# Mutating an antibody Fv against the phosphocarrier protein HPr

The starting design is an antibody Fv whose loops sit against the β-strands and neighbouring loops of HPr, a phosphocarrier protein from Bacillota. Every structure and effect on binding described here is a computed prediction, plausible perhaps, but unmeasured.

Target: MITTTVTLIFPEGMHARPASELVKLAGKFNSEIRIGQNGKFANAKSILGLMSLGIAGGTPITIECDGQDETEAMEKVSRFLTETA

Starting design: VH: QVQLQQSGPELVKPGVSVKISCKASGYTFTSNRIYWVKQRPGQGLEWIGWIFRNNGNTKYNEKFKGKATLTADTSSSTASMQLSSLTSEDSAVYFCARRGFSDNNYWGQGTSVTVSS VL: DIVLTQSPASLAVSLGQRATISCRASESIYYVNFNNLNWYQQKPGQPPKLLIYRISDLASGIPARFSGSGSRTDFTLTINPVEADDVATYYCQQYNDGRYTFGSGTKLEIK

Predicted complex (target, then binder):
């Protein structure tokens, strides 16, 4: 398992559109992918889980990837969460 | 609360095999990766290998290839390690472990294996 | 495989003082912002307990008197102040490319 902390770029936070796009991206990987803040984590492949975290834009979030493709998953997910589309 | 319950101590003769089980229980979502660790009396910790219980994928420390075989049963939340062709060097405590949410780590209580002639 | 060498192998520290434990990797473990160096505490007859993950982050329920630092090949666990409950063996541990390695261990005693 690999973990990192990044600042969420989306000003609206983890709302329906960013969450839906993240679920689609995360679903391409075999790894388990979790994101969280303040000790609360959700499955990045679950839109309901992601939206329930209540994460505000511009705040630090933790990403965890655990699987055979964990390195590529981390690179793609962290880029999505930190780079302007 | 997540708990990992390992099977009881084993006293065995050289040359036989033993199978150690590790059953997960509790309410917390945890990683599908289960890893195994060996500790000889008064010695440090050695990583044996890991298994993803969702797909059966494994990786082994080269030192333990041919010695240890990892399997998992998702229906019972049980992972197992078989140790083959036992010698006195296999006498140790064996732990299973999993990564949890909230930056916790979960370890079984350990299974003592004693190989004696 | 990456080898983790801890020093000292044992130390004795007075209650209330600072203990410092070093872990050195045979090659860099800092990989594309991945901080895969952890610290464990183990008391006799018990499984290891996670103290620190990602070099410096406290595991759940671990008091702030434990701290971790370091980069690339050189890492440090600090206990300040040392309490009687800290008598244990401490292991660093790394994860790289699907492989786990434990350090040689450091035994802490109260003098």
């Amino acid at each position: 398992m690999i973990t990192t902390t990044v600042t969420l770029i989306f000003p609206e936070g983890m709302h329906a559109r960013p969450a839906s796009e993240l679920v689609k991206l995360a679903g391409k990987f075999n790894s388990e992918i979790r994101i969280g803040q303040n000790g609360k984590f959700a499955n990045a492949k679950s839109i309901l889980g992601l939206m329930s975290l209540g994460i505000a834009g511009g705040t630090p979030i933790t990403i965890e990837c655990d699987g055979q493709d964990e390195t590529e998953a981390m690179e793609k997910v962290s880029r999505f969460l930190t780079e302007t589309a | 609360q997540v708990q990992l319950q390992q099977s009881g101590p084993e006293l065995v003769k050289p040359g036989v095999s033993v199978k150690i089980s590790c059953k997960a229980s509790g309410y917390t979502f945890t990683s599908n990766r289960i890893y195994w660790v060996k500790q000889r009396p008064g010695q440090g910790l050695e990583w044996i290998g890991w298994i993803f219980r969702n797909n059966g994928n494994t990786k082994y420390n080269e030192k333990f290839k041919g010695k240890a075989t990892l399997t998992a049963d998702t229906s019972s939340s049980t992972a197992s390690m078989q140790l083959s062709s036992l010698t006195s060097e296999d006498s140790a405590v064996y732990f299973c472990a999993r990564r949890g949410f909230s930056d916790n780590n979960y370890w079984g209580q350990g299974t003592s294996v004693t190989v004696s002639s | 495989d990456i080898v983790l060498t801890q020093s000292p192998a044992s130390l004795a520290v007075s209650l209330g003082q600072r203990a410092t434990i070093s872990c050195r990797a045979s090659e860099s473990i800092y990989y594309v912002n991945f901080n895969n160096l952890n610290w464990y505490q183990q008391k006799p007859g018990q499984p290891p307990k996670l103290l620190i993950y990602r070099i410096s982050d406290l595991a759940s329920g671990i008091p702030a008197r434990f701290s971790g630092s370091g980069s690339r090949t050189d890492f440090t666990l600090t206990i300040n102040p040392v309490e009687a409950d800290d008598v244990a063996t401490y292991y660093c541990q790394q994860y790289n490319d699907g492989r786990y390695t434990f350090g040689s261990g450091t035994k802490l005693e109260i003098k």

Binder residues carry H: (heavy) or L: (light), and target residues have no prefix. Numbering is sequential along each chain.

H:Arg33 forms salt bridges with Asp66 and Glu70, H:Asn32 hydrogen-bonds to Glu32, and H:Phe52 and H:Asn57 cover Asp66 to Gln68. H:Phe101 rests on Arg34 and Phe41. From the light chain, L:Tyr95 lies against Met1, Ile2 and Glu70, L:Phe34 against Ile2 and Met74, and L:Arg54 against Thr3.

Each step mutates the parent, the best design so far.

## Step 1

H:Gly100→Asn/L:Tyr100→Trp is predicted to weaken binding, so the parent stays. The original CDR-H3 and CDR-L3 residues only graze Arg34 and Met1, respectively, and the variant cannot be placed reliably. Both replacements are larger, so crowding is one possible cause.

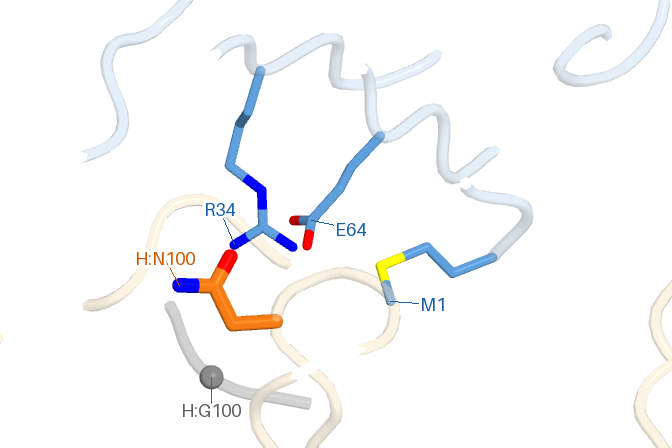
H:Gly100→Asn overlaid on the parent's pose near Met1, Arg34 and Glu64, with the old residue gray, the new orange and the target blue. The close-ups each come from a single predicted structure, whose polar contacts are dashed; the discussion ignores those that don't recur across predictions.

## Step 2

H:Arg33→Lys/L:Asn35→Leu comes out ahead in the prediction and becomes the parent. In CDR-H1, lysine keeps the salt bridge to Asp66 but gives up Glu70, while H:Ser31 and H:Phe52 gain contacts with Glu32. Neither residue at L:35, in CDR-L1, touches the target consistently. The contacts do not reveal which mutation helps.

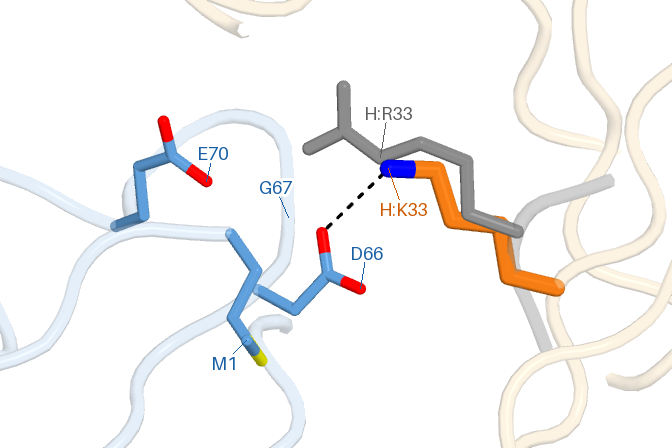
H:Arg33→Lys beside Met1, Asp66, Gly67 and Glu70.

## Step 3

With H:Ser31→Asn/H:Ser102→Gly, predicted binding is improved, and both mutations are kept. H:Ser102 only brushes the target, whereas glycine hydrogen-bonds to Glu64 through its backbone. Removing the side chain may let CDR-H3 approach the strand more closely.

The pose shifts: H:Phe101 gains Met1 and Glu32, and H:Phe52 gains Gln68. Meanwhile H:31 and H:Asn32 lose their hydrogen bonds to Glu32, and H:Lys33 loosens from Asp66. Either mutation could drive this rearrangement.

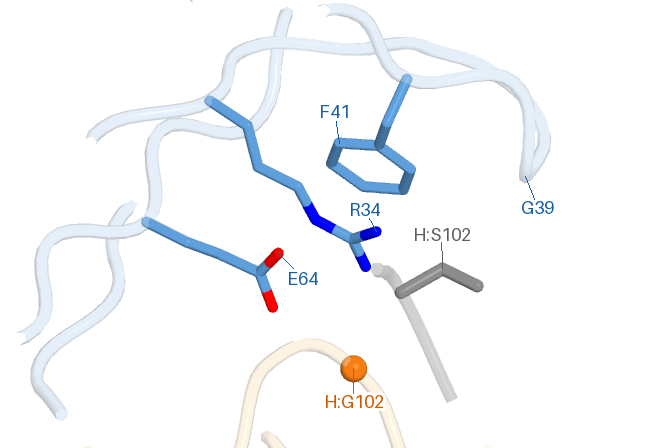
H:Ser102→Gly with Arg34, Gly39, Phe41 and Glu64.

## Step 4

H:Gly102→Ser/L:Leu35→Lys falls far behind in the prediction and is dropped. Serine loses the backbone bond to Glu64, and lysine loses leucine's faint contact with Thr3. The pose shifts, restoring the bonds from H:Asn32 to Glu32 at the cost of packing on Met1 and Gln68. This partial reversal of step 3 suggests that glycine supports the newer pose.

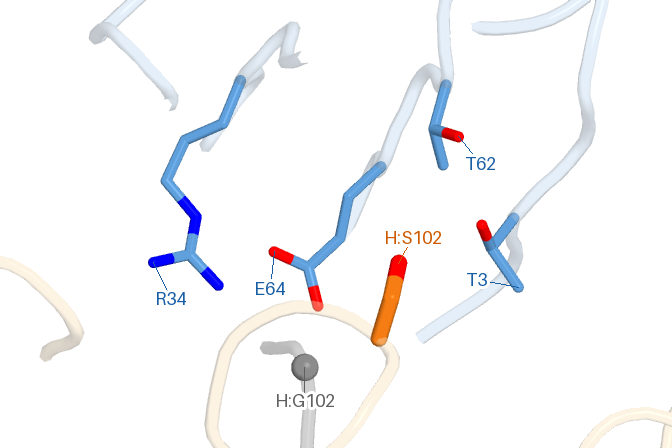
H:Gly102→Ser with Thr3, Arg34, Thr62 and Glu64.

## Step 5

H:Phe52→Tyr/H:Arg53→Leu/L:Asn33→Phe leaves predicted binding about unchanged, and the parent stands. In CDR-H2, tyrosine preserves the ring's packing and adds hydrogen bonds to the backbone of Gly67 and Gln68. H:53 has no lasting contact either way. L:Phe33 trades a backbone bond to Thr4 for packing against Ile2, Thr71 and Met74. New contacts need not bring a net gain.

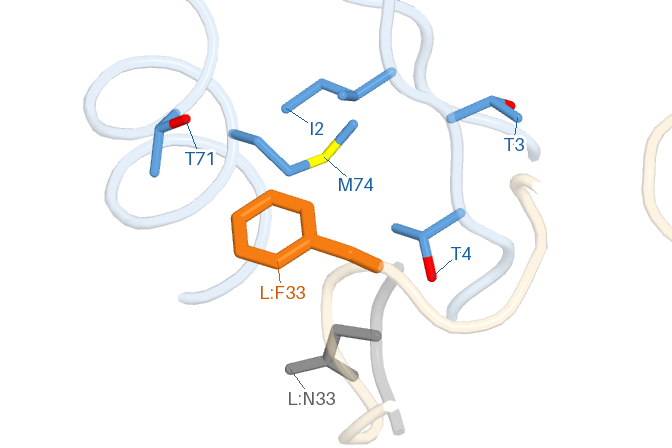
L:Asn33→Phe near Ile2, Thr4, Thr71 and Met74.

## Step 6

H:Lys33→Phe/H:Asn57→Thr is predicted to weaken binding greatly and is discarded. No dependable pose emerges. In the parent, H:Lys33 lightly touches the acidic Asp66 and Glu70, and H:Asn57 hydrogen-bonds to Gln68. A bulky nonpolar ring probably suits those carboxylates poorly, and the shorter threonine may not reach Gln68.

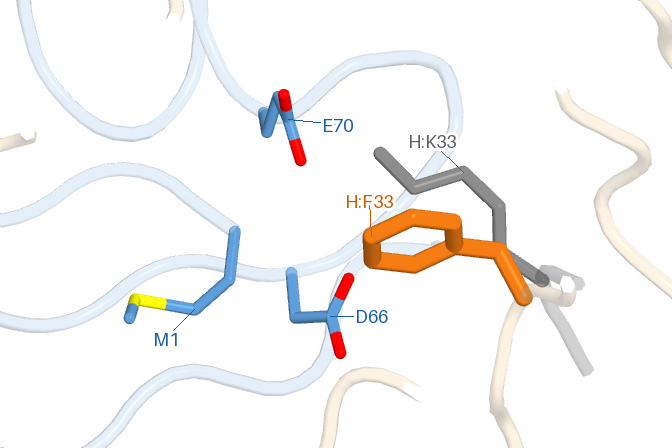
H:Lys33→Phe overlaid on the parent's pose near Met1, Asp66 and Glu70.

## Step 7

After H:Lys33→Arg/H:Gly102→Ser, predicted binding is sharply reduced, so neither reversion is kept. Arginine recovers its salt bridges to Asp66 and Glu70, and serine hydrogen-bonds to Glu64. However, glycine's backbone bond is gone, and H:Phe101 leaves Cys65 and Asp66. Close seating of CDR-H3 may matter more than added charge pairs.

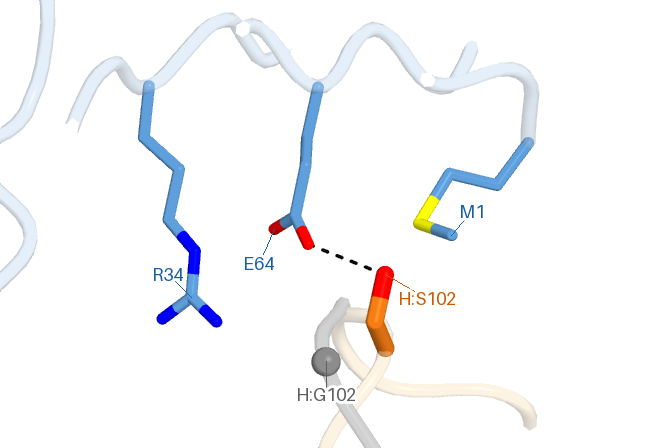
H:Gly102→Ser with Met1, Arg34 and Glu64.

## Step 8

H:Phe101→Ile/L:Asn36→Arg comes out far behind in the prediction, and the parent remains. H:Phe101 normally spreads across Met1, Glu32 to Arg34, and Glu64 to Asp66, while L:Asn36 hydrogen-bonds to the backbone of Met1 and Thr3. The variant's placement is uncertain. Isoleucine plausibly lacks the broad face needed to cover the strands, and arginine may be too long for asparagine's role.

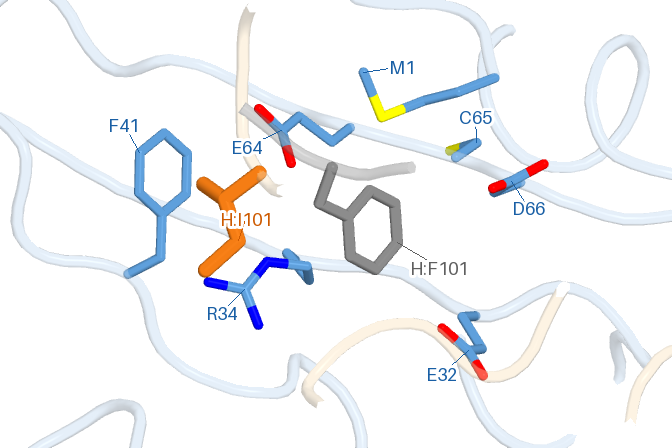
H:Phe101→Ile among Met1, Glu32, Arg34, Glu64 and Asp66.

## Step 9

For H:Lys33→Arg/H:Phe52→His, predicted binding is greatly reduced, and the pair is set aside. Arginine gains a salt bridge to Glu70, while the smaller, more polar histidine retains Gln68 but loses Gly67. These modest changes hardly explain so large a drop. As in step 7, an added salt bridge does not ensure improvement.

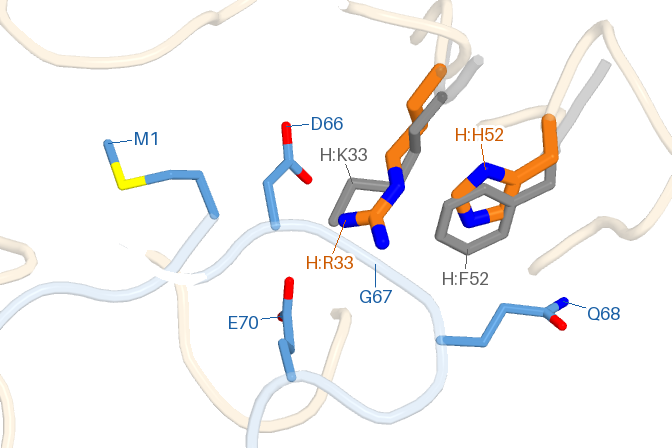
H:Lys33→Arg/H:Phe52→His beside Asp66, Gly67, Gln68 and Glu70.

## Step 10

H:Phe52→Tyr/H:Arg53→Leu/L:Phe34→Tyr is predicted to strengthen binding and gives the new parent. H:Tyr52 again bonds to the backbone of Gly67 and Gln68, and H:Leu53 makes no stable contact. L:Tyr34 leaves Ile2 and Met74 and merely skims Thr3 and Thr4. Elsewhere, H:Asn31 engages Gly67 and the Asn30 backbone.

The same heavy-chain pair brings no net gain in step 5, so the accompanying CDR-L1 mutation appears to matter. Either L:Tyr34 helps here or L:Phe33 offsets a benefit there.

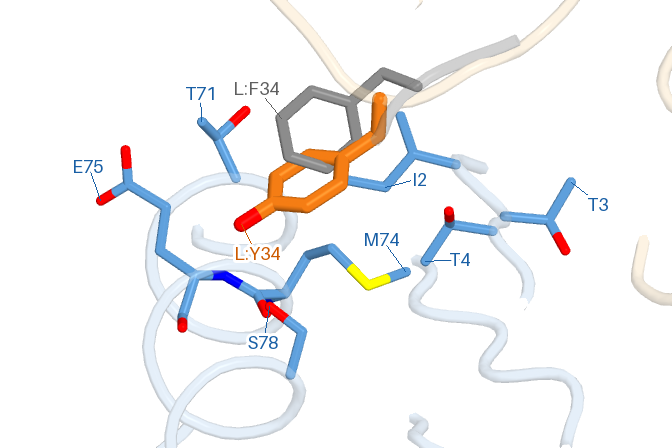
L:Phe34→Tyr near Ile2, Thr3, Thr4 and Met74.

## Step 11

L:Tyr31→Leu/L:Asn33→Phe comes out about level in the prediction and is not adopted. Neither CDR-L1 position holds the target in this parent, and L:Leu31 does not either. L:Phe33 gains a backbone hydrogen bond to Thr4, which apparently adds little.

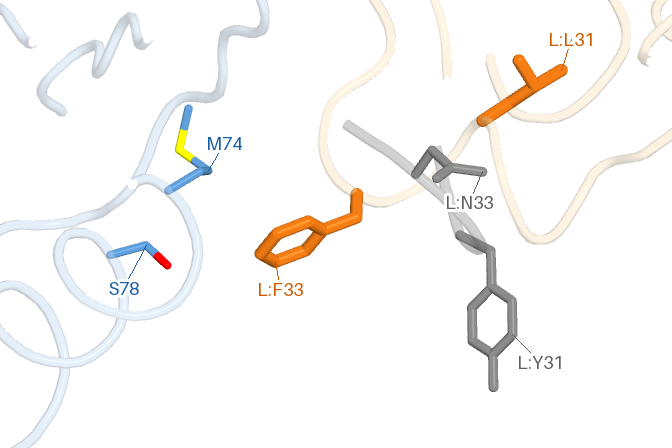
L:Tyr31→Leu/L:Asn33→Phe near Met74 and Ser78, with the parent overlaid on the new pose.

## Step 12

H:Tyr52→Phe/H:Phe101→Val/L:Tyr95→Leu is predicted to weaken binding severely, and the parent is retained. The variant has no reliable pose. It lacks the H:52 hydroxyl, the H:101 ring over the strands, and the CDR-L3 tyrosine that covers Met1 and Ile2 and hydrogen-bonds to Glu70. Any of these losses could contribute.

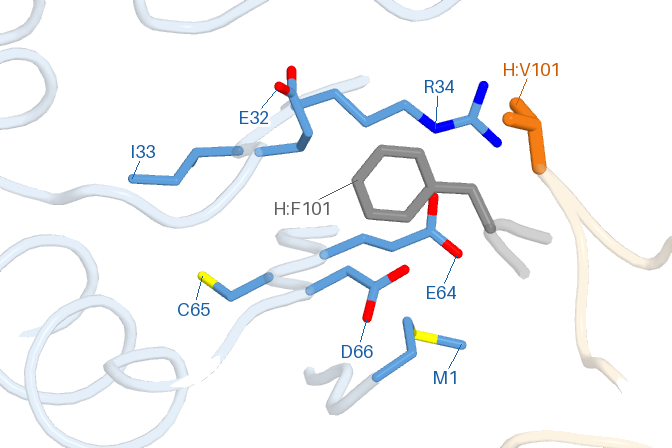
H:Phe101→Val overlaid on the parent's pose among Met1, Glu32, Arg34, Glu64 and Asp66.

## Step 13

L:Tyr34→Trp/L:Leu35→Lys/L:Arg54→His lands far behind in the prediction and is dropped. Tryptophan gains packing on Ile2 and a backbone bond to Thr4, and lysine preserves the backbone pairing with Thr3. In CDR-L2, histidine keeps Thr3 but exchanges Thr62 for Glu64. These contacts do not account for the loss. L:Lys35 also appears in step 4, which makes it a suspect, though it is never tested alone.

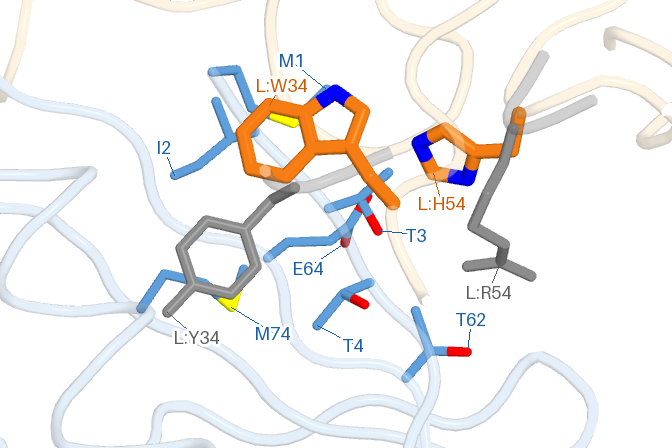
L:Tyr34→Trp/L:Arg54→His with Ile2, Thr3, Thr4, Thr62 and Glu64.

## Step 14

With H:Phe101→Pro/H:Gly102→Ser, predicted binding is much reduced, so the parent stays. The variant cannot be positioned with confidence. Proline removes the ring that spans the strands and restricts the backbone, while serine replaces the glycine bonded to Glu64. Together they probably disrupt the fit of CDR-H3.

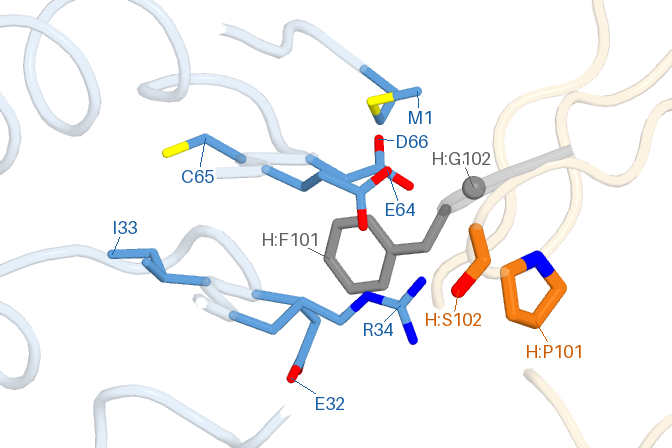
H:Phe101→Pro/H:Gly102→Ser overlaid on the parent's pose near Met1, Arg34, Glu64 and Asp66.

## Step 15

L:Tyr30→Ile/L:Asn33→Phe leaves predicted binding essentially unchanged and is not carried forward. L:30 has no persistent contact before or after. L:Phe33 bonds to Thr4 through its backbone and lies against Met74, Glu75 and Ser78. As in step 5, extra packing at this edge brings no evident benefit.

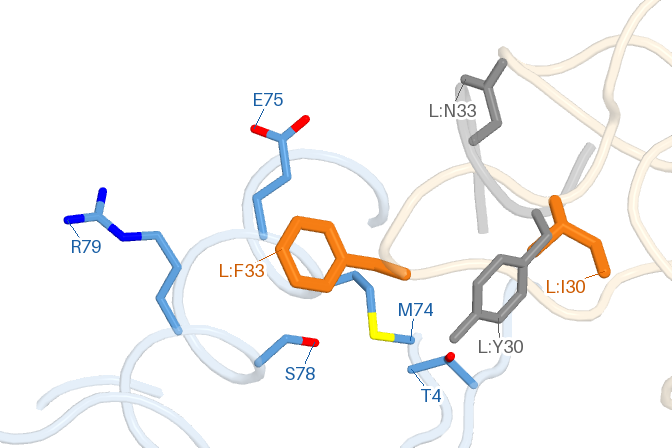
L:Tyr30→Ile/L:Asn33→Phe near Thr4, Met74, Glu75 and Ser78, with the parent overlaid on the new pose.

## The resulting design

The best design is that of step 10, which carries H:Ser31→Asn/H:Arg33→Lys/H:Phe52→Tyr/H:Arg53→Leu/H:Ser102→Gly and L:Phe34→Tyr/L:Asn35→Leu. It comes out far ahead of the start in the prediction, and its interface is modelled with moderate confidence.

Final design: VH: QVQLQQSGPELVKPGVSVKISCKASGYTFTNNKIYWVKQRPGQGLEWIGWIYLNNGNTKYNEKFKGKATLTADTSSSTASMQLSSLTSEDSAVYFCARRGFGDNNYWGQGTSVTVSS VL: DIVLTQSPASLAVSLGQRATISCRASESIYYVNYLNLNWYQQKPGQPPKLLIYRISDLASGIPARFSGSGSRTDFTLTINPVEADDVATYYCQQYNDGRYTFGSGTKLEIK

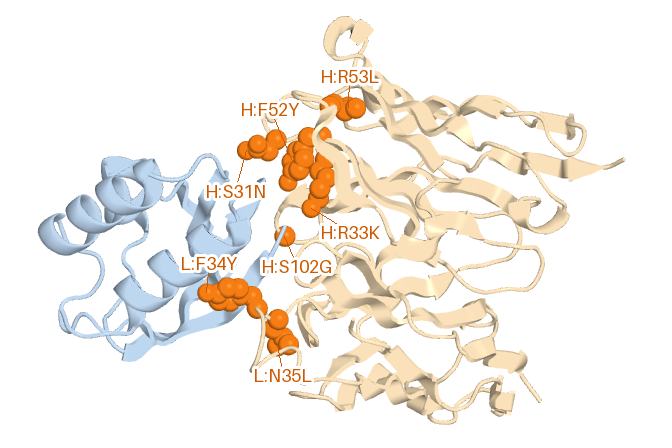
The final complex, with HPr pale blue, the Fv pale orange and the side chains that differ from the start as orange spheres.

## What HPr wants from a binder

The predictions favor phenylalanine at H:101, spread across the strands, followed by glycine at H:102 with its backbone bonded to Glu64. Around this centre, the favored design places H:Tyr52 and H:Asn57 on the Gly67–Gln68 loop and pairs H:Arg98 with Asp66. It holds the target's N-terminal segment through the ring of L:Tyr95, hydrogen bonds from L:Asn36 and the L:Leu35 backbone, and packing by L:Arg54.

Designs fare better in the predictions with lysine at H:33 than with arginine or phenylalanine. The predictions also disfavor variants with a nonaromatic residue at H:101, serine at H:102 or lysine at L:35, while changes at L:30, L:31 and L:33 make little difference. Because the mutations always come in groups, each preference is an inference. Overall, the predictions favor close aromatic packing and backbone hydrogen bonds at the centre over extra salt bridges or contacts at the rim.